# Side-chain replacements in a minibinder against a Campylobacter avium NifU domain protein

A proline just inside the target's N terminus, with its rigid, nonpolar ring, marks one end of the site examined here. The target is a NifU domain protein and possible thioredoxin from Campylobacter avium, and the binder is a helical miniprotein of 71 residues. All structures and binding effects are computed, and none has been measured.

Target sequence: MIPFSDEELVEPVKNTLAKQLHILERDGGGLEFLGVKQGVVYVRLTGACKSCVASETTLKHSLQRQLRIDIHPDLSIVNLSGGKDEFERL

Starting binder sequence: SEKEVLKKFEKIKDKFIKKNGVKDEELISNFEFTVKMFAKRAAKKGATEKNLREAEKELLETFEKILEAHQ

Predicted starting complex, target first:
């Protein structure tokens, strides 16, 4: 069980994702942070790299690995292609 | 105070690291982050003896989980 509230997780999560953003941008990709709910980090992965050989799944797992290293092993990440509108319906 | 709670939790962290032979720098860095977050929360909630004992138990449980996930 994650010992931190969703609100407490926002700043640490943003910090970890920002470190990874430079790597994504070099590959033509992008990331939009949507929020944290019940220990799940929601993002929207964007950019031309979505159609390349490197799969969305690989990028998601890399981000999830770093979140677990930096913050807590029970964190997970979900890509919501519907973005903010989809996140707000959760 | 938050400083006093932090010192207490850092001692707990140091003992846990020594007992378990933790040497991985990323793992130690996560423990340092965890201590800071728990100390901040405990100071905010009120540093009563009961609250600190509960926080210490939860802190140690979190260290165990982090360590287990690294293996």

The binder initially engages the target with its second and third helices. On helix 2, E26 and N30 meet target I69, F33 lies against target P12 and I71, and M37, F38 and R41 cover the target's N-terminal stretch at P3, F4 and E8. On helix 3, E58 touches target P3, while K65, I66 and A69 face the target segment from H72 to D74. Every replacement is made in the binder, and each mutant is built from and compared with the best design so far.

## The edge at I69 and the binder's framework

The first mutant, E26Y/N30D, is predicted to impair binding. In the starting design, binder E26 rests against target I69 and binder N30 donates a hydrogen bond to that residue's backbone. The mutant cannot be placed reliably on the target, so its contacts are unknown. Aspartate lacks the amide donor of asparagine and brings a negative charge near target D70, which may explain the loss, although the bulky tyrosine could also contribute. Neither replacement is kept.

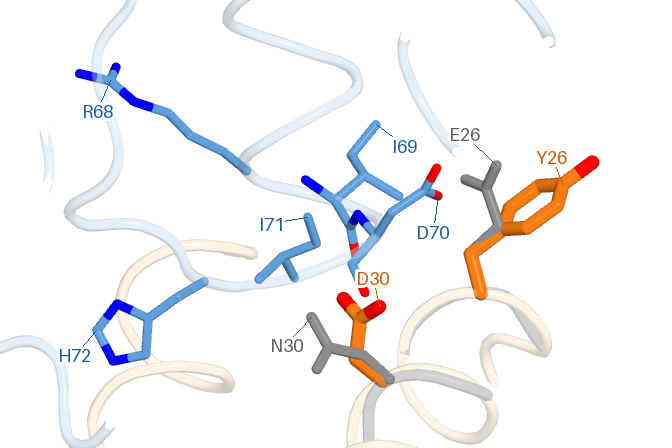
E26Y/N30D laid onto the starting pose beside target R68 to H72, with old side chains in gray, new ones in orange and target residues in blue. Throughout, dashed lines are the polar contacts of just the one model drawn; some don't hold up in repeat predictions, and the text doesn't count them.

F9L is predicted to be tolerated, with essentially no net change. This position lies on binder helix 1, and neither side chain makes lasting contact with the target. Elsewhere, binder M37 gains contact with target P12, T62 reaches P3, and R41 forms a salt bridge with E8, while binder K65 lets go of H72 and D74 and I66 leaves P73. These shifts may offset one another, and F9 is retained.

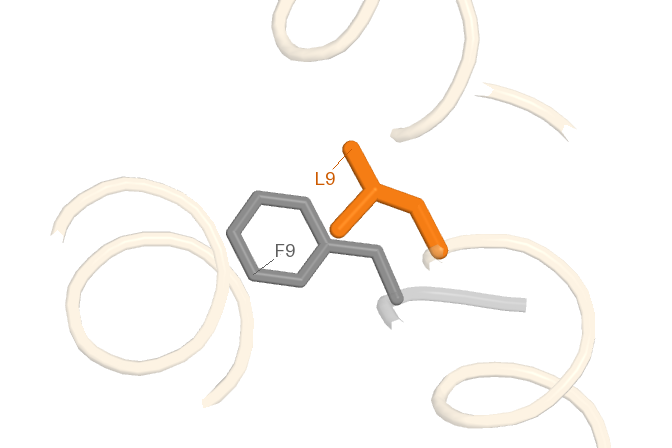
F9L, with no target residue near enough to be drawn.

The double mutant E64R/I66T is predicted to improve binding. Binder position 64 stays clear of the target with either side chain, and T66 only grazes target P73, which the larger isoleucine contacted more fully. The gains appear on helix 2, where N30 adds hydrogen bonds to the backbone of target D70 and I71, and M37 reaches target P12. A smaller side chain at 66 may let the binder settle differently, but the effects of the two replacements cannot be separated. Both are carried forward.

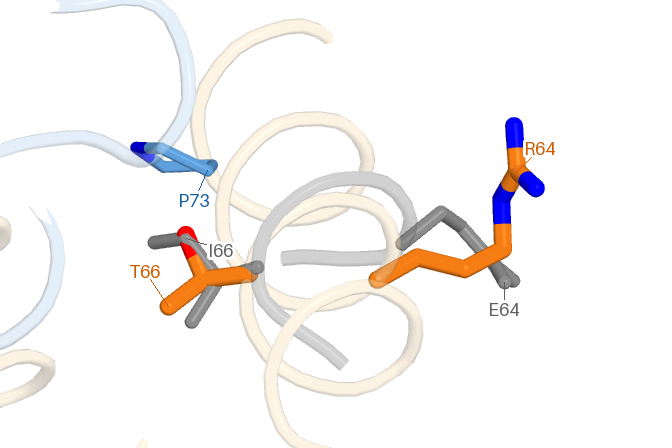
E64R/I66T, shown with target P73.

## The N-terminal stretch and the I69 to D74 segment

E58L is predicted to be strongly advantageous. Both glutamate and leucine at this helix 3 position touch target P3, and in the mutant, binder T62 joins them from the next helical turn. A proline ring offers no partner for a carboxylate, so leucine probably helps by covering it with hydrocarbon and avoiding the cost of partly burying a charge. This mutant becomes the best design so far.

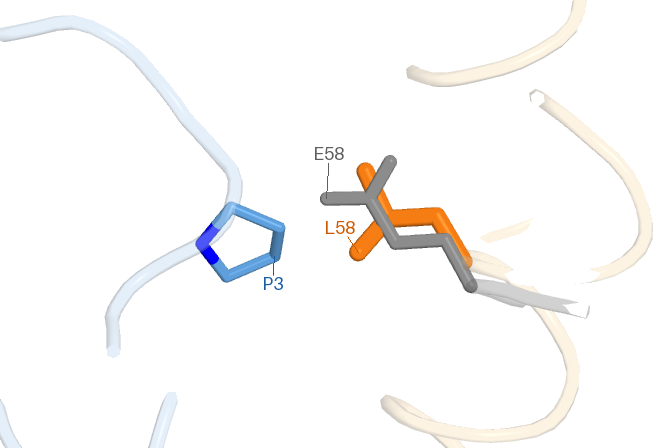
E58L next to target P3.

A further replacement at the same position, L58F, is predicted to be severely damaging. Leucine sits against target P3, whereas phenylalanine holds no consistent contact with the target. Hydrophobicity alone is evidently insufficient: the flat, rigid ring seems unable to occupy the space that suits a branched aliphatic group. L58 stays.

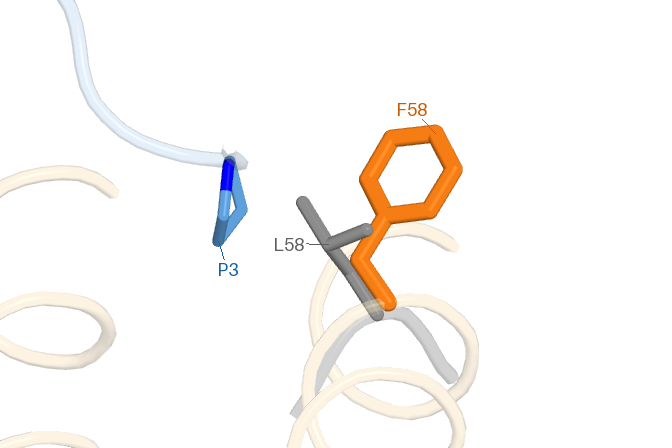
L58F, drawn with target P3.

For N30M/K65H, the prediction is greatly impaired binding. Beforehand, binder N30 hydrogen-bonds to the backbone of target I69, D70 and I71, and binder K65 lies along target H72 and pairs with D74. No dependable binding arrangement emerges for the mutant. Methionine cannot reproduce the amide's hydrogen bonds, and histidine is shorter than lysine and mostly uncharged at neutral pH. Either change could be responsible, and both are discarded.

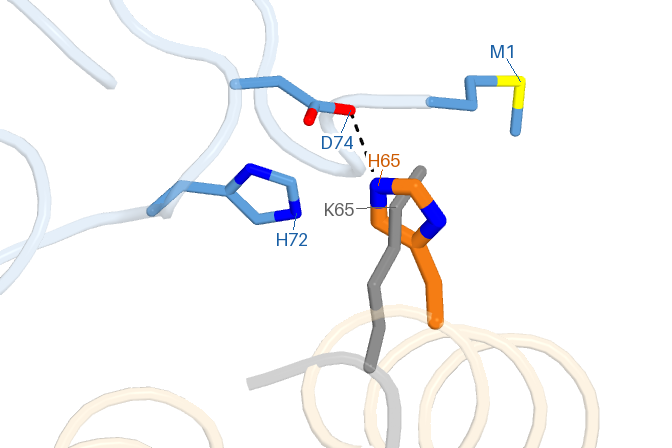
The K65H replacement with target M1, H72 and D74.

F38L is predicted to impair binding. The phenylalanine on binder helix 2 spans target P3 and F4, but leucine retains only the contact with F4. Aromatic faces stack well against proline rings, and the smaller side chain probably leaves that part of the surface uncovered. The design keeps F38.

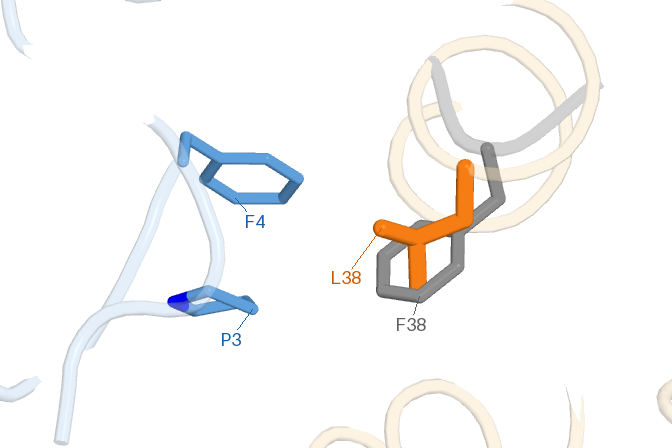
F38L alongside target P3 and F4.

## The hydrophobic surfaces around P12 and P73

The mutant F33Y is predicted to be highly damaging. In the best design so far, binder F33 fits among target F4, P12 and I71, and with tyrosine the binding mode becomes uncertain. The added hydroxyl both lengthens the side chain and needs a hydrogen-bond partner, so a confined, nonpolar setting would plausibly disfavor it. The replacement is not adopted.

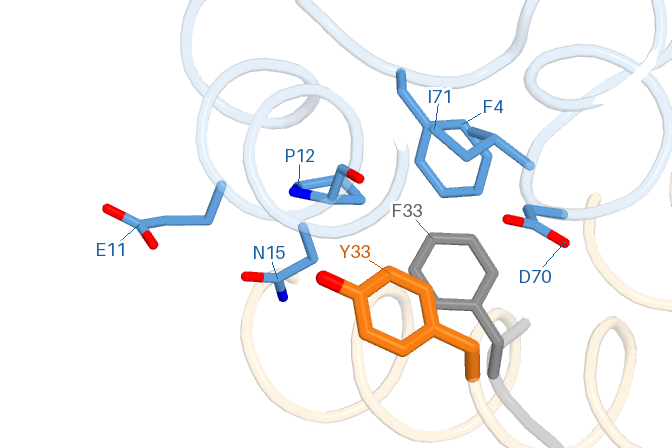
F33Y amid target F4, E11, P12, N15, D70 and I71.

F33W is predicted to impair binding substantially. Tryptophan touches the same target residues as phenylalanine, F4, P12 and I71, but neighboring binder M37 loses its contact with P12. The larger indole may crowd this region and disturb the adjacent turn of the helix. An unchanged set of partners thus does not ensure an equally good fit, and F33 is retained.

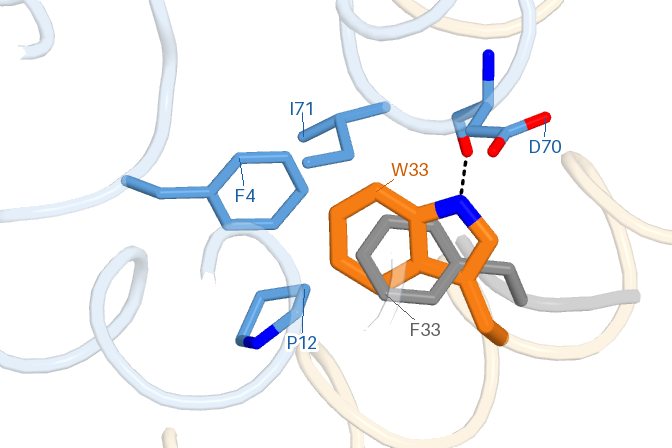
F33W with target F4, P12, D70 and I71.

Together, F38V/K65R are predicted to be very damaging. Valine at binder position 38 loses target P3 and only brushes F4. Arginine at 65 preserves the salt bridge to target D74 but gives up the lysine's contact with H72. The reduced coverage at 38 agrees with the result for F38L, though the arginine may share responsibility. Neither is carried forward.

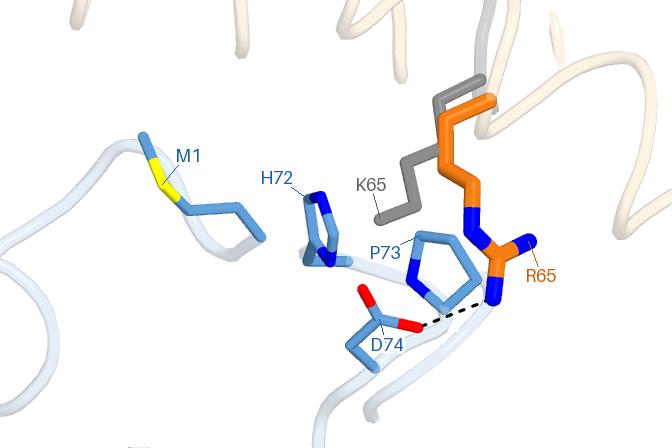
The K65R replacement near target M1, H72, P73 and D74.

H70F is predicted to be advantageous. The histidine near the end of binder helix 3 has no persistent partner on the target, whereas phenylalanine reaches target R68, I69 and P73. The added nonpolar contact apparently outweighs the loss of the hydrogen bond from binder N30 to the backbone of target D70. F70 enters the best design so far.

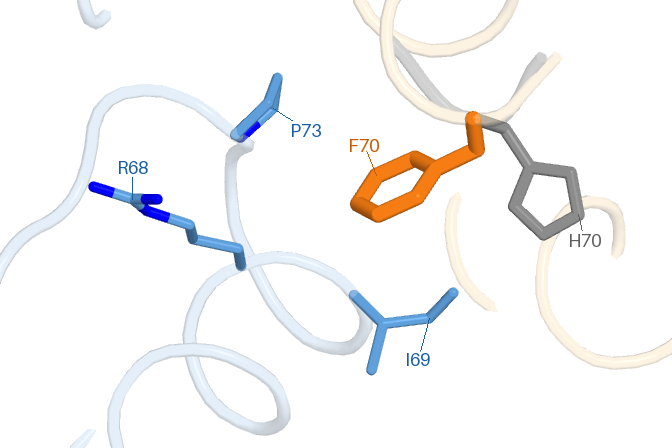
H70F facing target R68, I69 and P73.

At the preceding position, A69I is predicted to impair binding severely. Binder A69 places its methyl group against target P73, and the isoleucine mutant yields no trustworthy model of the complex. Helix 3 probably approaches the proline too closely here to admit a bulky, β-branched side chain. Alanine remains.

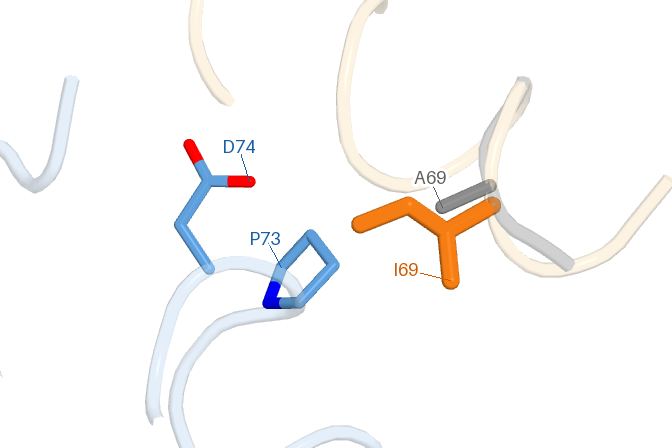
A69I laid onto the earlier design's pose, next to target P73 and D74.

F33L is predicted to improve binding. Leucine keeps the contacts with target P12 and I71 and gives up the one with F4. Binder N30 regains its hydrogen bond to the backbone of target D70 and also rests against that residue. At the same time, binder F70 loses R68 and P73, and binder E26 comes close to the like-charged D70. Given the results for tyrosine and tryptophan, a compact nonpolar group may fit this space best and let helix 2 seat more closely. L33 is carried forward.

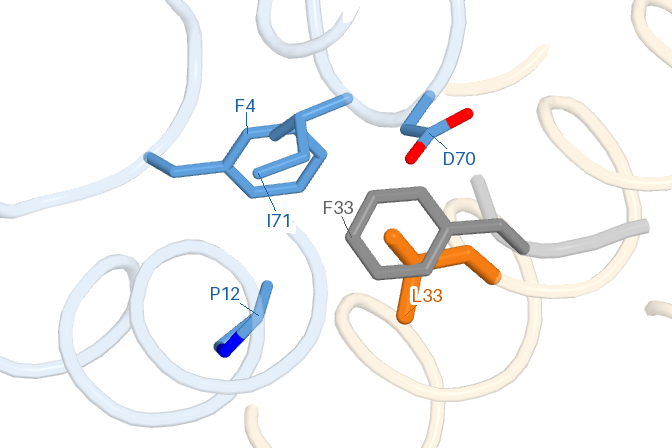
F33L among target F4, P12, D70 and I71.

## Along helix 2, from the P3 patch to the edge at I69

F38W is predicted to be strongly damaging. Phenylalanine covers target P3 and F4, but with tryptophan the binder has no well-defined position on the target. Since leucine is also unfavorable, the patch appears to select for size and shape, with the indole probably too large. F38 is kept.

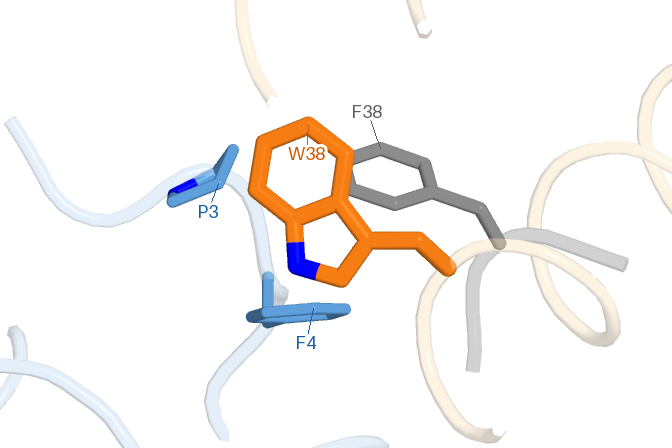
F38W beside target P3 and F4.

E25P is predicted to be tolerated, leaving binding about the same. Neither side chain engages the target, and binder E26 no longer sits close to target D70. Proline is often accommodated near the start of a helix, which may account for its mild effect here. Easing the like-charge approach brings no clear benefit, and the replacement is not retained.

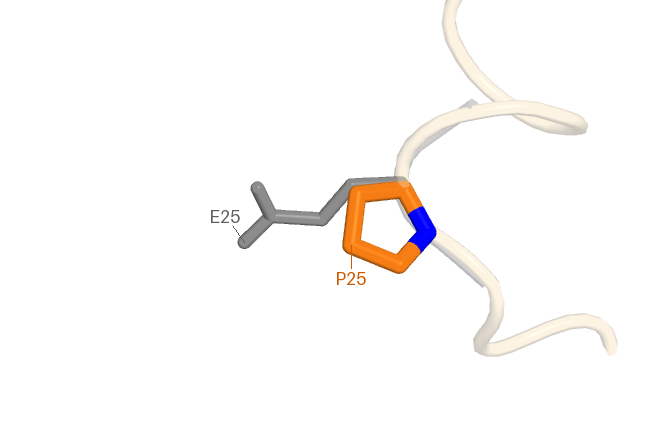
E25P, which has no target residue within drawing distance.

The mutant E26D/F31L is predicted to be neutral for binding. The shorter aspartate at binder position 26 still touches target I69 and avoids the close approach to D70, while position 31 stays off the target with either side chain. As with E25P, separating the two acidic groups accompanies no evident gain. The best design so far is unchanged.

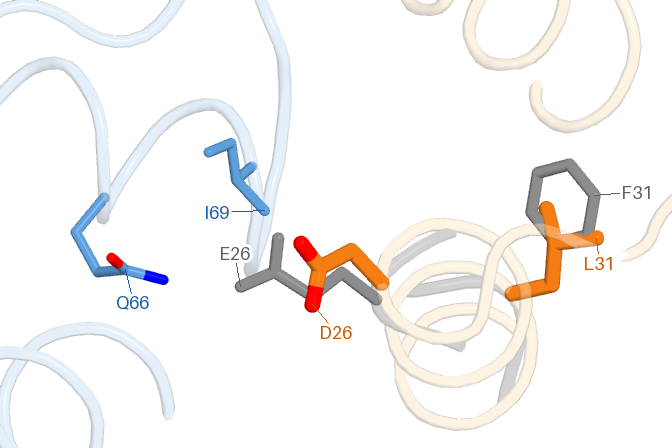
E26D/F31L, shown with target Q66 and I69.

## The assembled interface

The best design overall carries F33L/E58L/E64R/I66T/H70F. It is predicted to bind far better than the starting design, and its interface is modelled with confidence.

Final binder sequence: SEKEVLKKFEKIKDKFIKKNGVKDEELISNFELTVKMFAKRAAKKGATEKNLREAEKLLLETFRKTLEAFQ

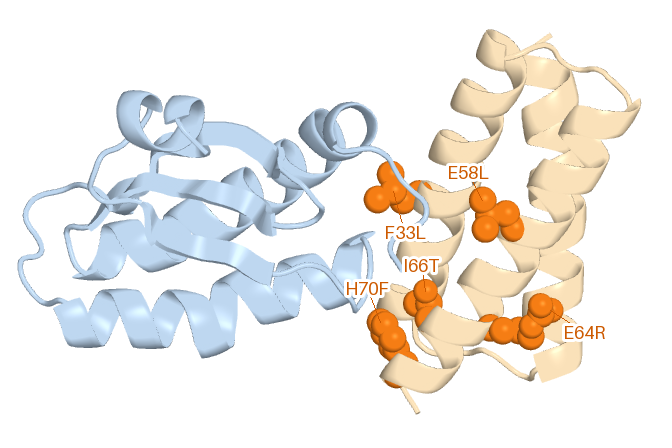
The whole final complex, with the target in pale blue, the binder in pale orange and side chains that differ from the start as orange spheres.

## What the target asks of a binder

The predictions favor nonpolar side chains of carefully matched size. Around target P3 and F4, they favor phenylalanine at binder position 38 and leucine at 58, supported by T62 and by R41, which bonds to the P3 backbone and pairs with target E8. Target P12 and I71 are best matched by leucine at 33, with M37 bridging F4, E8 and P12. Target P73 suits small neighbors, alanine at 69 and possibly threonine at 66, while phenylalanine at 70 adds contact with target I69.

The main polar anchor appears to be asparagine at binder position 30, which hydrogen-bonds to the target backbone from I69 to I71. Keeping it, and lysine at 65, is the cautious choice, although each was replaced only alongside another residue. The predictions disfavor tyrosine or tryptophan at 33, leucine or tryptophan at 38, glutamate or phenylalanine at 58, and a bulky branched side chain at 69.